Editing a minibinder against a Roseovarius DUF2147 protein

A methionine on one strand of the target, a DUF2147 domain-containing protein from Roseovarius, lies where two parts of a 67-residue minibinder converge. All structures and binding outcomes here are computational estimates, and none has been measured.

Target sequence: MLKSGKKEARPMRLAISCAIILGLTGAAMADPATGTWQTEPDKKGIIAYVNVYDCGDAVCGEITRTFNSQGQEIKAASLGHTVIRNATPTGNGKYEGRAWIPAHQREYPAGMTLRGDRMTVRGCMGPICMSQNWTRIQ

Starting binder: NQALSFNISEKELIKLIKEIAKTAKKVKELEKKAKKGDEEAKEELEKAKKMLDGYLDMFIIYLIENA

Predicted structure:
């Protein structure tokens, strides 16, 4: 996120922080859930980075990098998959959409709860829910 | 291969087993009504079968991952 108001520079060490939109065409602000998120490790210790991005009036998420339990980048089968689809904000940091769970090769009704740099992602079948906690990288 | 495996807690697993049993019983009841020509039961039967399949898939994947 870039800061506006770039005329008078008070030199600031914080000015390196992201965030300015100068366009006069009226760009929409990015949803708070956008960014790069790290998943919990699976049972083999594999983690993923998920890029969450604006897709229409919702957010979507794609697995962009995967790593083994030793921290080495690998090409897991899930790489490149859209795992969050059309998650629409419902207020109070909550989202409703769909999640594709690679281990199940199945899409579920899903919810997300964003709290700062943490996000809980849930996939449900009827009253039964599974979840994972993601940590923001960017 | 996996990299994004959602966990099911012990509490949720117990609920899943109960839902499987409940839904299997519902399927049996609906099958009896559908055989008697109950058209509403035929529609509900298909929905109940799909739910049961989903629950069974979850349970089977859990067993495989924890074998």
């Amino acid at each position: 996120m870039l800061k506006s108001g770039k005329k008078e520079a008070r030199p600031m060490r914080l000015a390196i922080s992201c965030a300015i939109i100068l366009g006069l065409t009226g760009a929409a602000m990015a949803d708070p859930a956008t960014g790069t998120w790290q998943t919990e490790p699976d049972k083999k210790g594999i983690i993923a980075y998920v890029n969450v991005y604006d897709c229409g009036d919702a957010v979507c998420g794609e697995i962009t990098r995967t790593f083994n339990s030793q921290g080495q980048e690998i090409k897991a089968a899930s790489l490149g998959h859209t795992v969050i689809r059309n998650a629409t904000p419902t207020g109070n940091g909550k989202y409703e959409g769909r999640a594709w769970i690679p281990a199940h090769q199945r899409e579920y009704p899903a919810g997300m709860t964003l709290r700062g740099d943490r996000m809980t992602v849930r996939g449900c079948m009827g009253p039964i829910c599974m979840s994972q906690n993601w940590t923001r990288i960017q | 291969n996996q990299a994004l495996s959602f966990n099911i807690s012990e509490k949720e697993l117990i609920k899943l087993i109960k839902e499987i049993a409940k839904t299997a019983k519902k399927v049996k009841e609906l099958e009896k009504k559908a055989k008697k020509g109950d058209e509403e039961a035929k529609e509900e039967l298909e929905k109940a079968k799909k739910m049961l399949d989903g629950y069974l898939d979850m349970f089977i994947i859990y067993l495989i991952e924890n074998a």

That residue is target Met130, touched by Phe6 from the binder's N-terminal loop and Met58 from its second helix. The binder's first helix rests against target Pro127 and Ile128. Each mutant is made from the running best, initially this starting design, and every edit is to the binder.

The Leu4His, Gly54Ile, Met58Asp mutant is predicted to bind far less tightly than the starting design. It has no reliable pose. Beforehand, Leu4 sits against target Val83, Pro102 and Trp134, and Met58 against target Tyr108, Met125, Ile128 and Met130. Polar replacements probably suit these greasy surfaces poorly, though the edits cannot be separated.

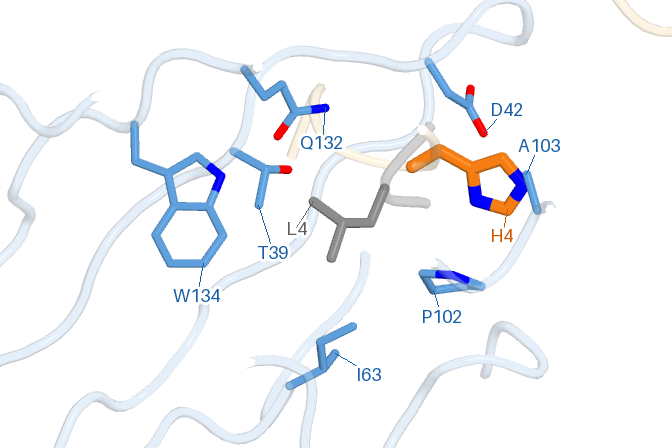
Leu4His laid onto the earlier pose near target Thr39, Pro102 and Trp134, with the old side chain gray, the new one orange and target residues blue. The close-ups each come from a single predicted structure, whose polar contacts are dashed; the text counts only contacts that most of the models share.

If Ala3Leu, Phe6Val and Tyr55Ile are tested together, they should come out far behind the running best. The mutant's placement is uncertain. Valine may be too short to replace Phe6 against target Ile101, Val121 and Met130, and isoleucine lacks the ring that Tyr55 lays on target Met125 and Ile128.

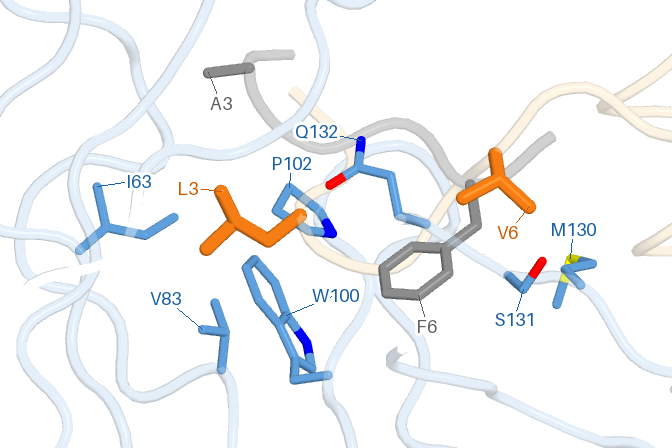
Ala3Leu and Phe6Val laid onto the earlier pose, with target Val83, Pro102 and Met130.

The Asn7Lys, Met51His, Gly54Ala mutant is predicted to bind far better, and becomes the running best. Lys7 keeps the backbone hydrogen bond with target Ser131 and adds a salt bridge to target Glu40. Ala54 packs against target Arg106 and Met125, which glycine only grazes, and alanine also favors a helix. His51 stays on target Met125, whose backbone gains a hydrogen bond from binder Tyr55. Any of these may contribute.

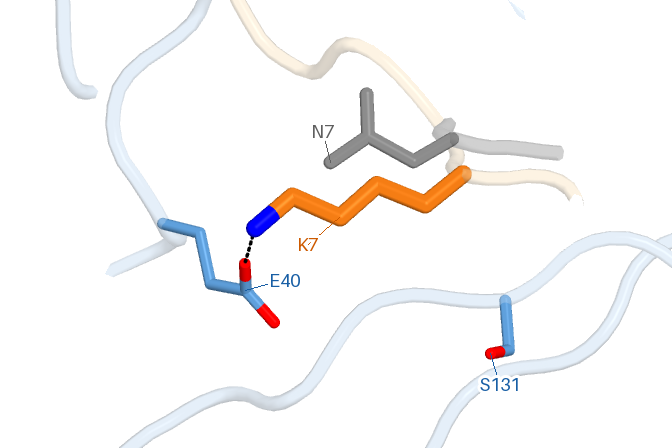
Asn7Lys with target Glu40 and Ser131.

Predicted affinity for the Ala3Lys, Leu16Glu, Ala54Leu mutant goes down sharply. With no dependable pose, the old contacts are the only guide. Glutamate puts a charge where Leu16 covers target Ile128, and leucine may crowd the space Ala54 fills beside target Arg106 and Met125.

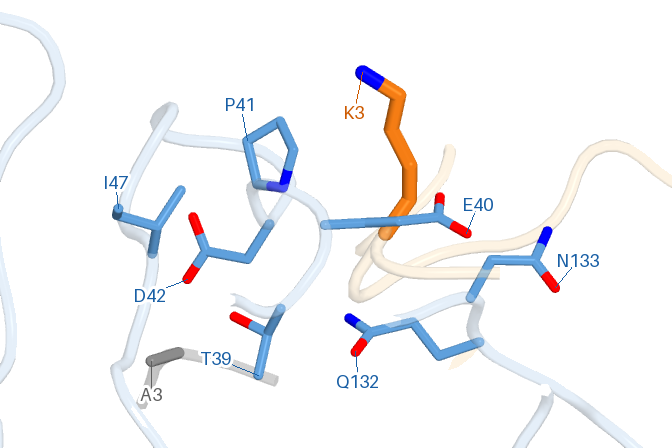
Ala3Lys laid onto the earlier pose, with target Thr39, Glu40 and Asp42.

Set against the running best, the Gln2Asn, Phe6Met, Glu19Phe mutant has worse computed binding. Met6 still touches target Ile101 and Met130 but loses Val121 and Gln132, suggesting a less complete fit. Asn2 trades a backbone hydrogen bond to target Ser78 for one to Asp42, while binder Phe19 keeps the glutamate's partners.

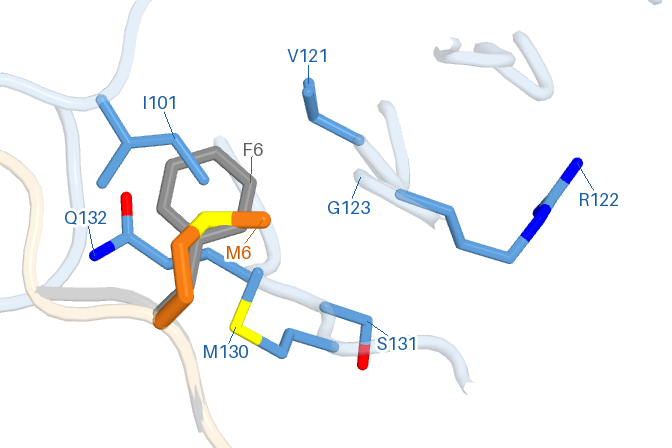
Phe6Met with target Ile101, Val121, Met130 and Gln132.

The Lys7Asn, Glu65Ala mutant is expected to bind much less tightly than the running best. Restoring asparagine removes both the salt bridge to target Glu40 and the backbone pairing with Ser131. Binder Ala65 still touches target Lys43, so losing Lys7 is the likelier cause.

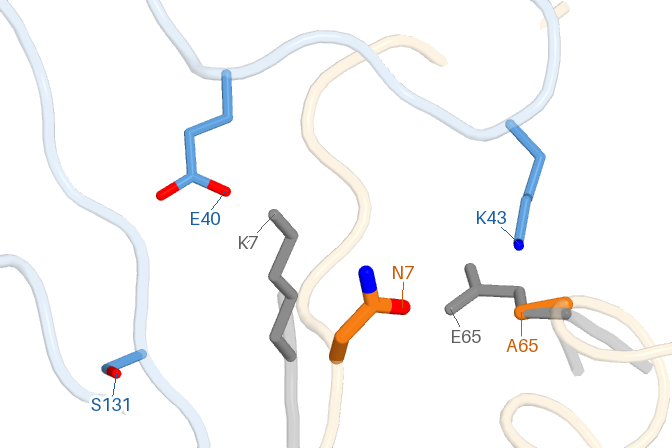
Lys7Asn and Glu65Ala with target Glu40, Lys43 and Ser131.

If tested, the Asn1Gln, Phe6Trp, Glu65Lys mutant should finish far behind the running best. Trp6 keeps the phenylalanine's partners and adds target Ala99, but binder Leu4 loses target Trp134 and binder Ser5 its hydrogen bond to target Gln132. The bigger ring may displace the loop. Lys65 also draws away from target Lys43, perhaps through charge repulsion.

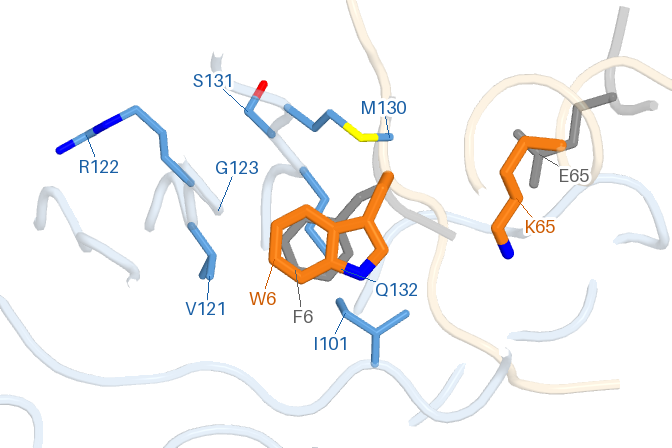
Phe6Trp and Glu65Lys, with target Ile101, Met130 and Gln132 among the residues drawn.

The Gln2His, Phe6Leu, Ile61Val mutant is modelled to bind about as well, so the running best stands. Leu6 retains target Ile101, Met130 and Ser131, while binder His2 and Val61 both lose target Ala103. Position 6 apparently does not need an aromatic ring.

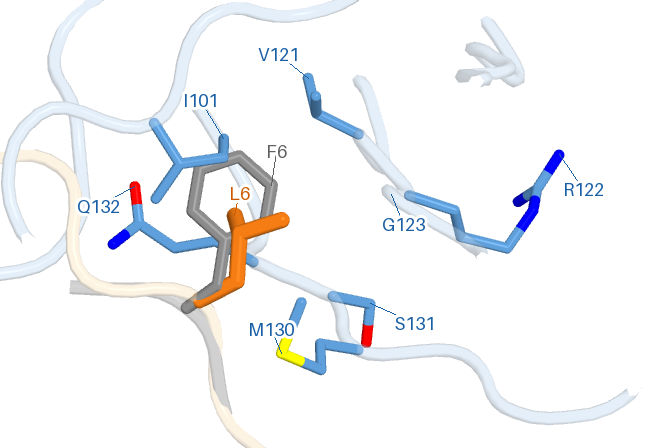
Phe6Leu with target Ile101, Val121, Met130 and Ser131.

Predicted affinity for the Leu4His, Glu12Arg mutant falls steeply. No trustworthy pose emerges. Histidine again brings polarity to the hydrophobic patch at target Val83 and Trp134, and arginine may not reproduce the hydrogen bond from binder Glu12 to the backbone of target Cys129.

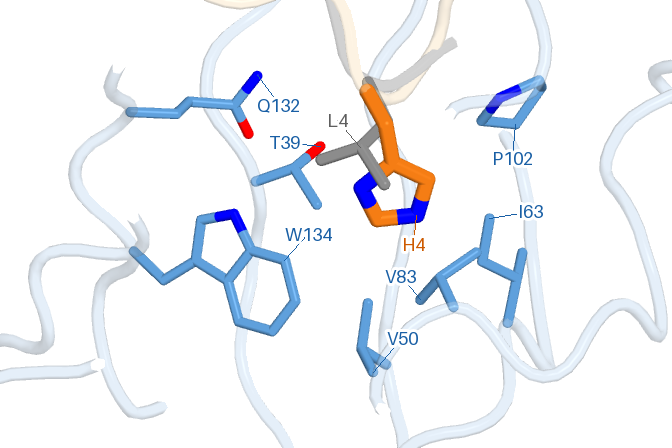
Leu4His with target Val83, Pro102 and Trp134.

Compared with the running best, the Lys7Ser, Lys15Tyr mutant has far worse predicted binding. Ser7 loses the bonds to target Glu40 and Ser131, as asparagine does, strengthening the case that lysine anchors the loop. The first helix also loosens: Tyr15 lacks the hydrogen bond to target Pro127, and binder Glu12 loses its bond to target Cys129.

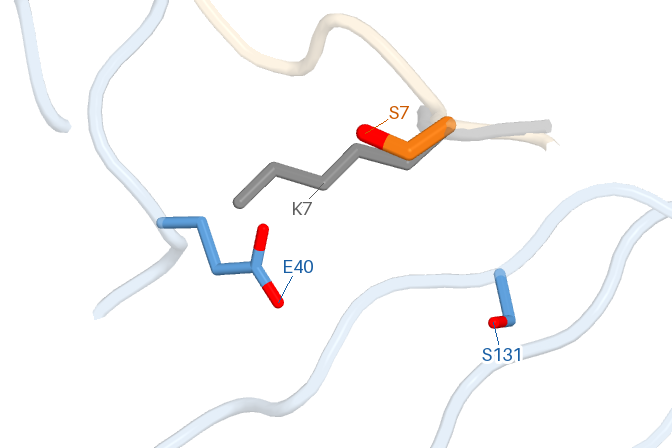
Lys7Ser with target Glu40 and Ser131.

The Ile8Val, Glu19Asp, Met58Ile mutant is computed to bind far less tightly than the running best. It cannot be placed reliably. Each edit shortens a contacting side chain. Isoleucine also branches close to the backbone, and may fail to follow flexible Met58 between target Tyr108, Ile128 and Met130.

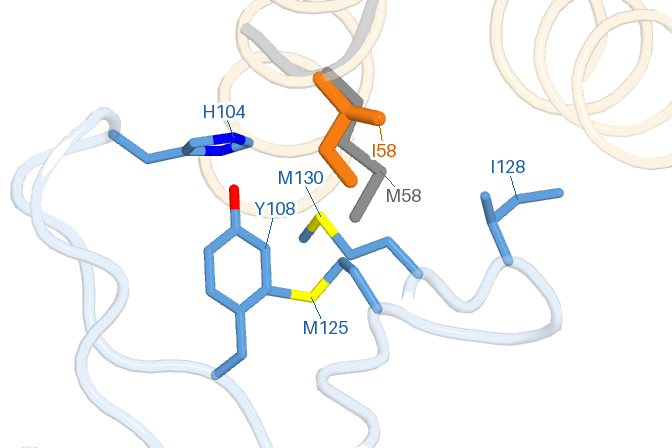
Met58Ile laid onto the earlier pose, with target Tyr108, Ile128 and Met130.

A test of the Phe6Gln, Lys15Tyr, Met58Val mutant should put it far behind the running best. Its pose is unresolved, but two hydrophobic contacts with target Met130 are at risk together, as position 6 turns polar and position 58 shrinks. The hydrogen bond from binder Lys15 to target Pro127 may go too.

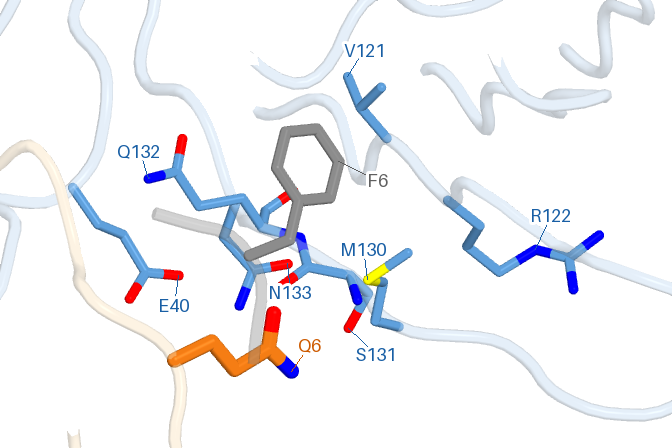
Phe6Gln laid onto the earlier pose, with target Val121, Met130 and Gln132.

The Glu19Asp, Lys50Leu, Met58Val mutant is predicted to bind much worse. It too lacks a credible pose. Binder Lys50 only brushes target Arg106, so suspicion falls on the shorter side chains at 58 and at 19, which faces target Pro127 and Ile128. Neither is tried alone.

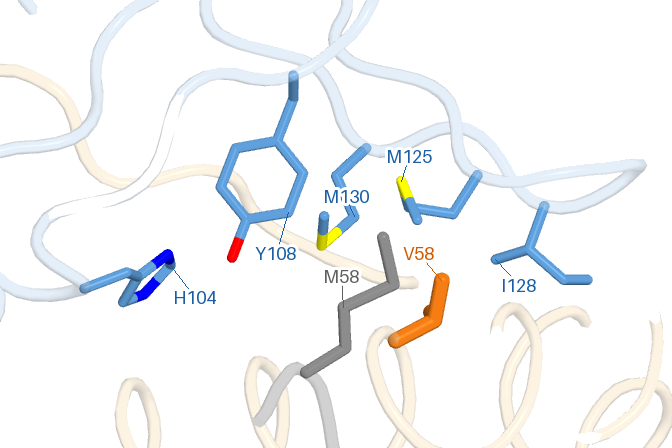
Met58Val laid onto the earlier pose, with target His104, Tyr108 and Met130.

Predicted affinity for the Ser5Ile, Phe6Leu mutant goes up, and both edits join the running best. Ser5 lies against target Asp42 and makes a backbone hydrogen bond to Gln132. Binder Leu4 now takes over those roles, leaving target Val83 and Pro102, while Ile5 settles against target Val83, Ile101 and Trp134. Leu6 keeps most of the phenylalanine's contacts. Since the earlier Leu6 mutant comes out level, the new hydrophobic packing at position 5 plausibly drives the gain.

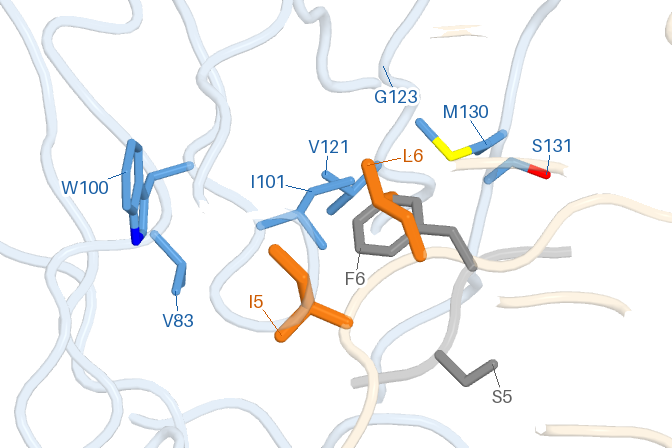
Ser5Ile and Phe6Leu with target Val83, Ile101, Val121 and Met130.

Weighed against this new running best, the Leu6Val, Leu16Tyr mutant has far worse modelled binding. Its contacts cannot be read with confidence. Valine may again fall short of target Ile101 and Val121, and tyrosine may be too bulky where binder Leu16 meets target Ile128.

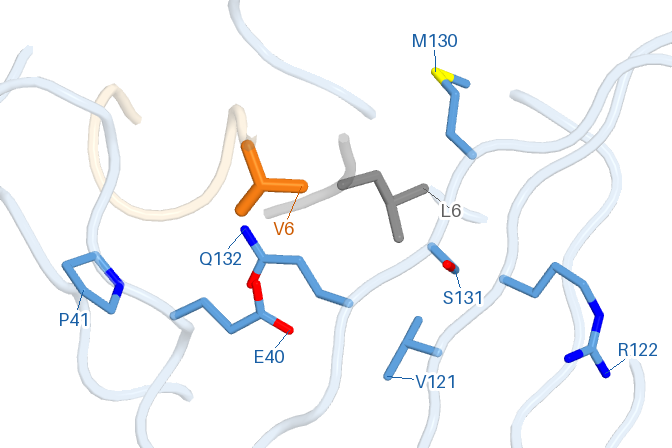
Leu6Val laid onto the earlier pose, with target Val121, Arg122 and Met130.

The Gln2Asp, Ile5Asn, Leu16Trp mutant is expected to bind far less tightly than the running best. No convincing pose is found. Asparagine would put a polar amide against target Val83, Ile101 and Trp134, while tryptophan could crowd target Ile128 and aspartate adds charge near target Ala103.

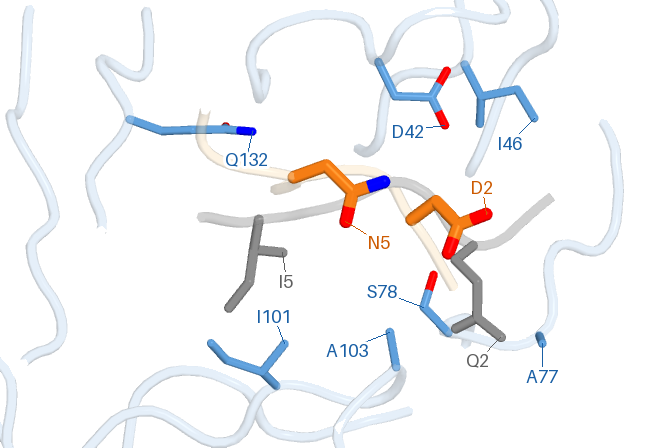
Ile5Asn and Gln2Asp laid onto the earlier pose, with target Ser78, Ile101 and Ala103.

If the Ile8Phe, Ile61Lys mutant is tested, it should trail the running best by a wide margin. Phe8 packs more fully than isoleucine against target Ile128, Cys129 and Met130, and Lys61 exchanges contact with target Ala103 for a hydrogen bond to the His104 backbone. These local contacts do not explain the drop. A shifted loop might, since binder Ile5 loses target Val83 and binder Leu4 its bond to target Gln132.

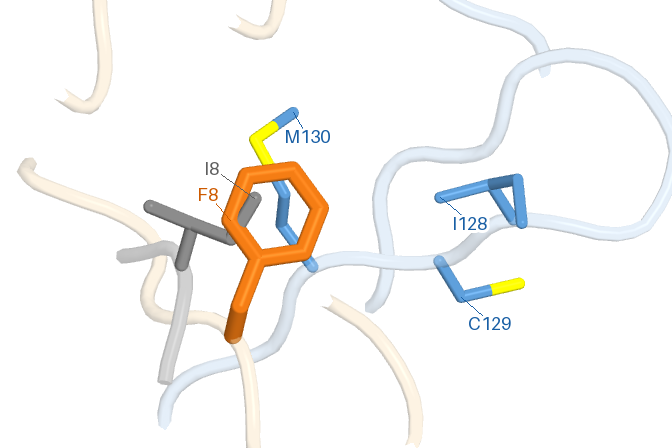
Ile8Phe with target Ile128, Cys129 and Met130.

The best design overall carries Ser5Ile, Phe6Leu, Asn7Lys, Met51His and Gly54Ala, and is predicted to bind far better than the start, with a confidently modelled interface.

Final binder: NQALILKISEKELIKLIKEIAKTAKKVKELEKKAKKGDEEAKEELEKAKKHLDAYLDMFIIYLIENA

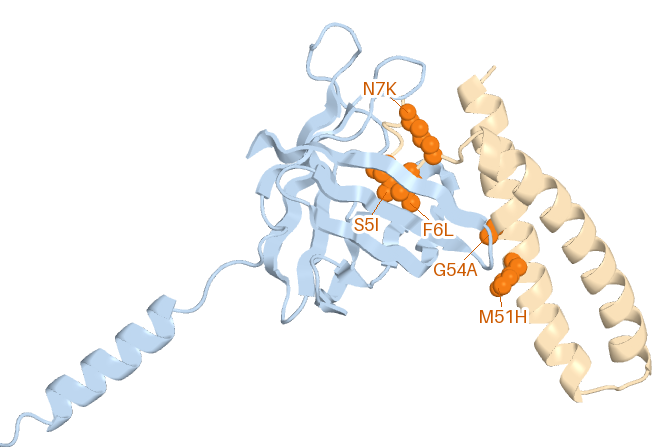
The final complex, with the target pale blue, the binder pale orange and side chains that differ from the start as orange spheres.

Against this target, the predictions favor a binder loop with hydrophobic side chains followed by a positive charge: Leu4, then Ile5 against target Val83 and Trp134, leucine or phenylalanine at 6 against target Ile101 and Met130, and Lys7 paired with target Glu40. On the helices, they favor keeping Glu12, Lys15, Leu16 and Glu19 around target Ile128, a small Ala54 and Tyr55 beside target Met125, and a flexible Met58 on target Tyr108 and Met130. Because the edits come in groups, the cautions are inferences: avoid polar residues at 4 to 6, valine or tryptophan at 6, short neutral residues at 7, charge or large rings at 16, bulk at 54, and shorter side chains at 58.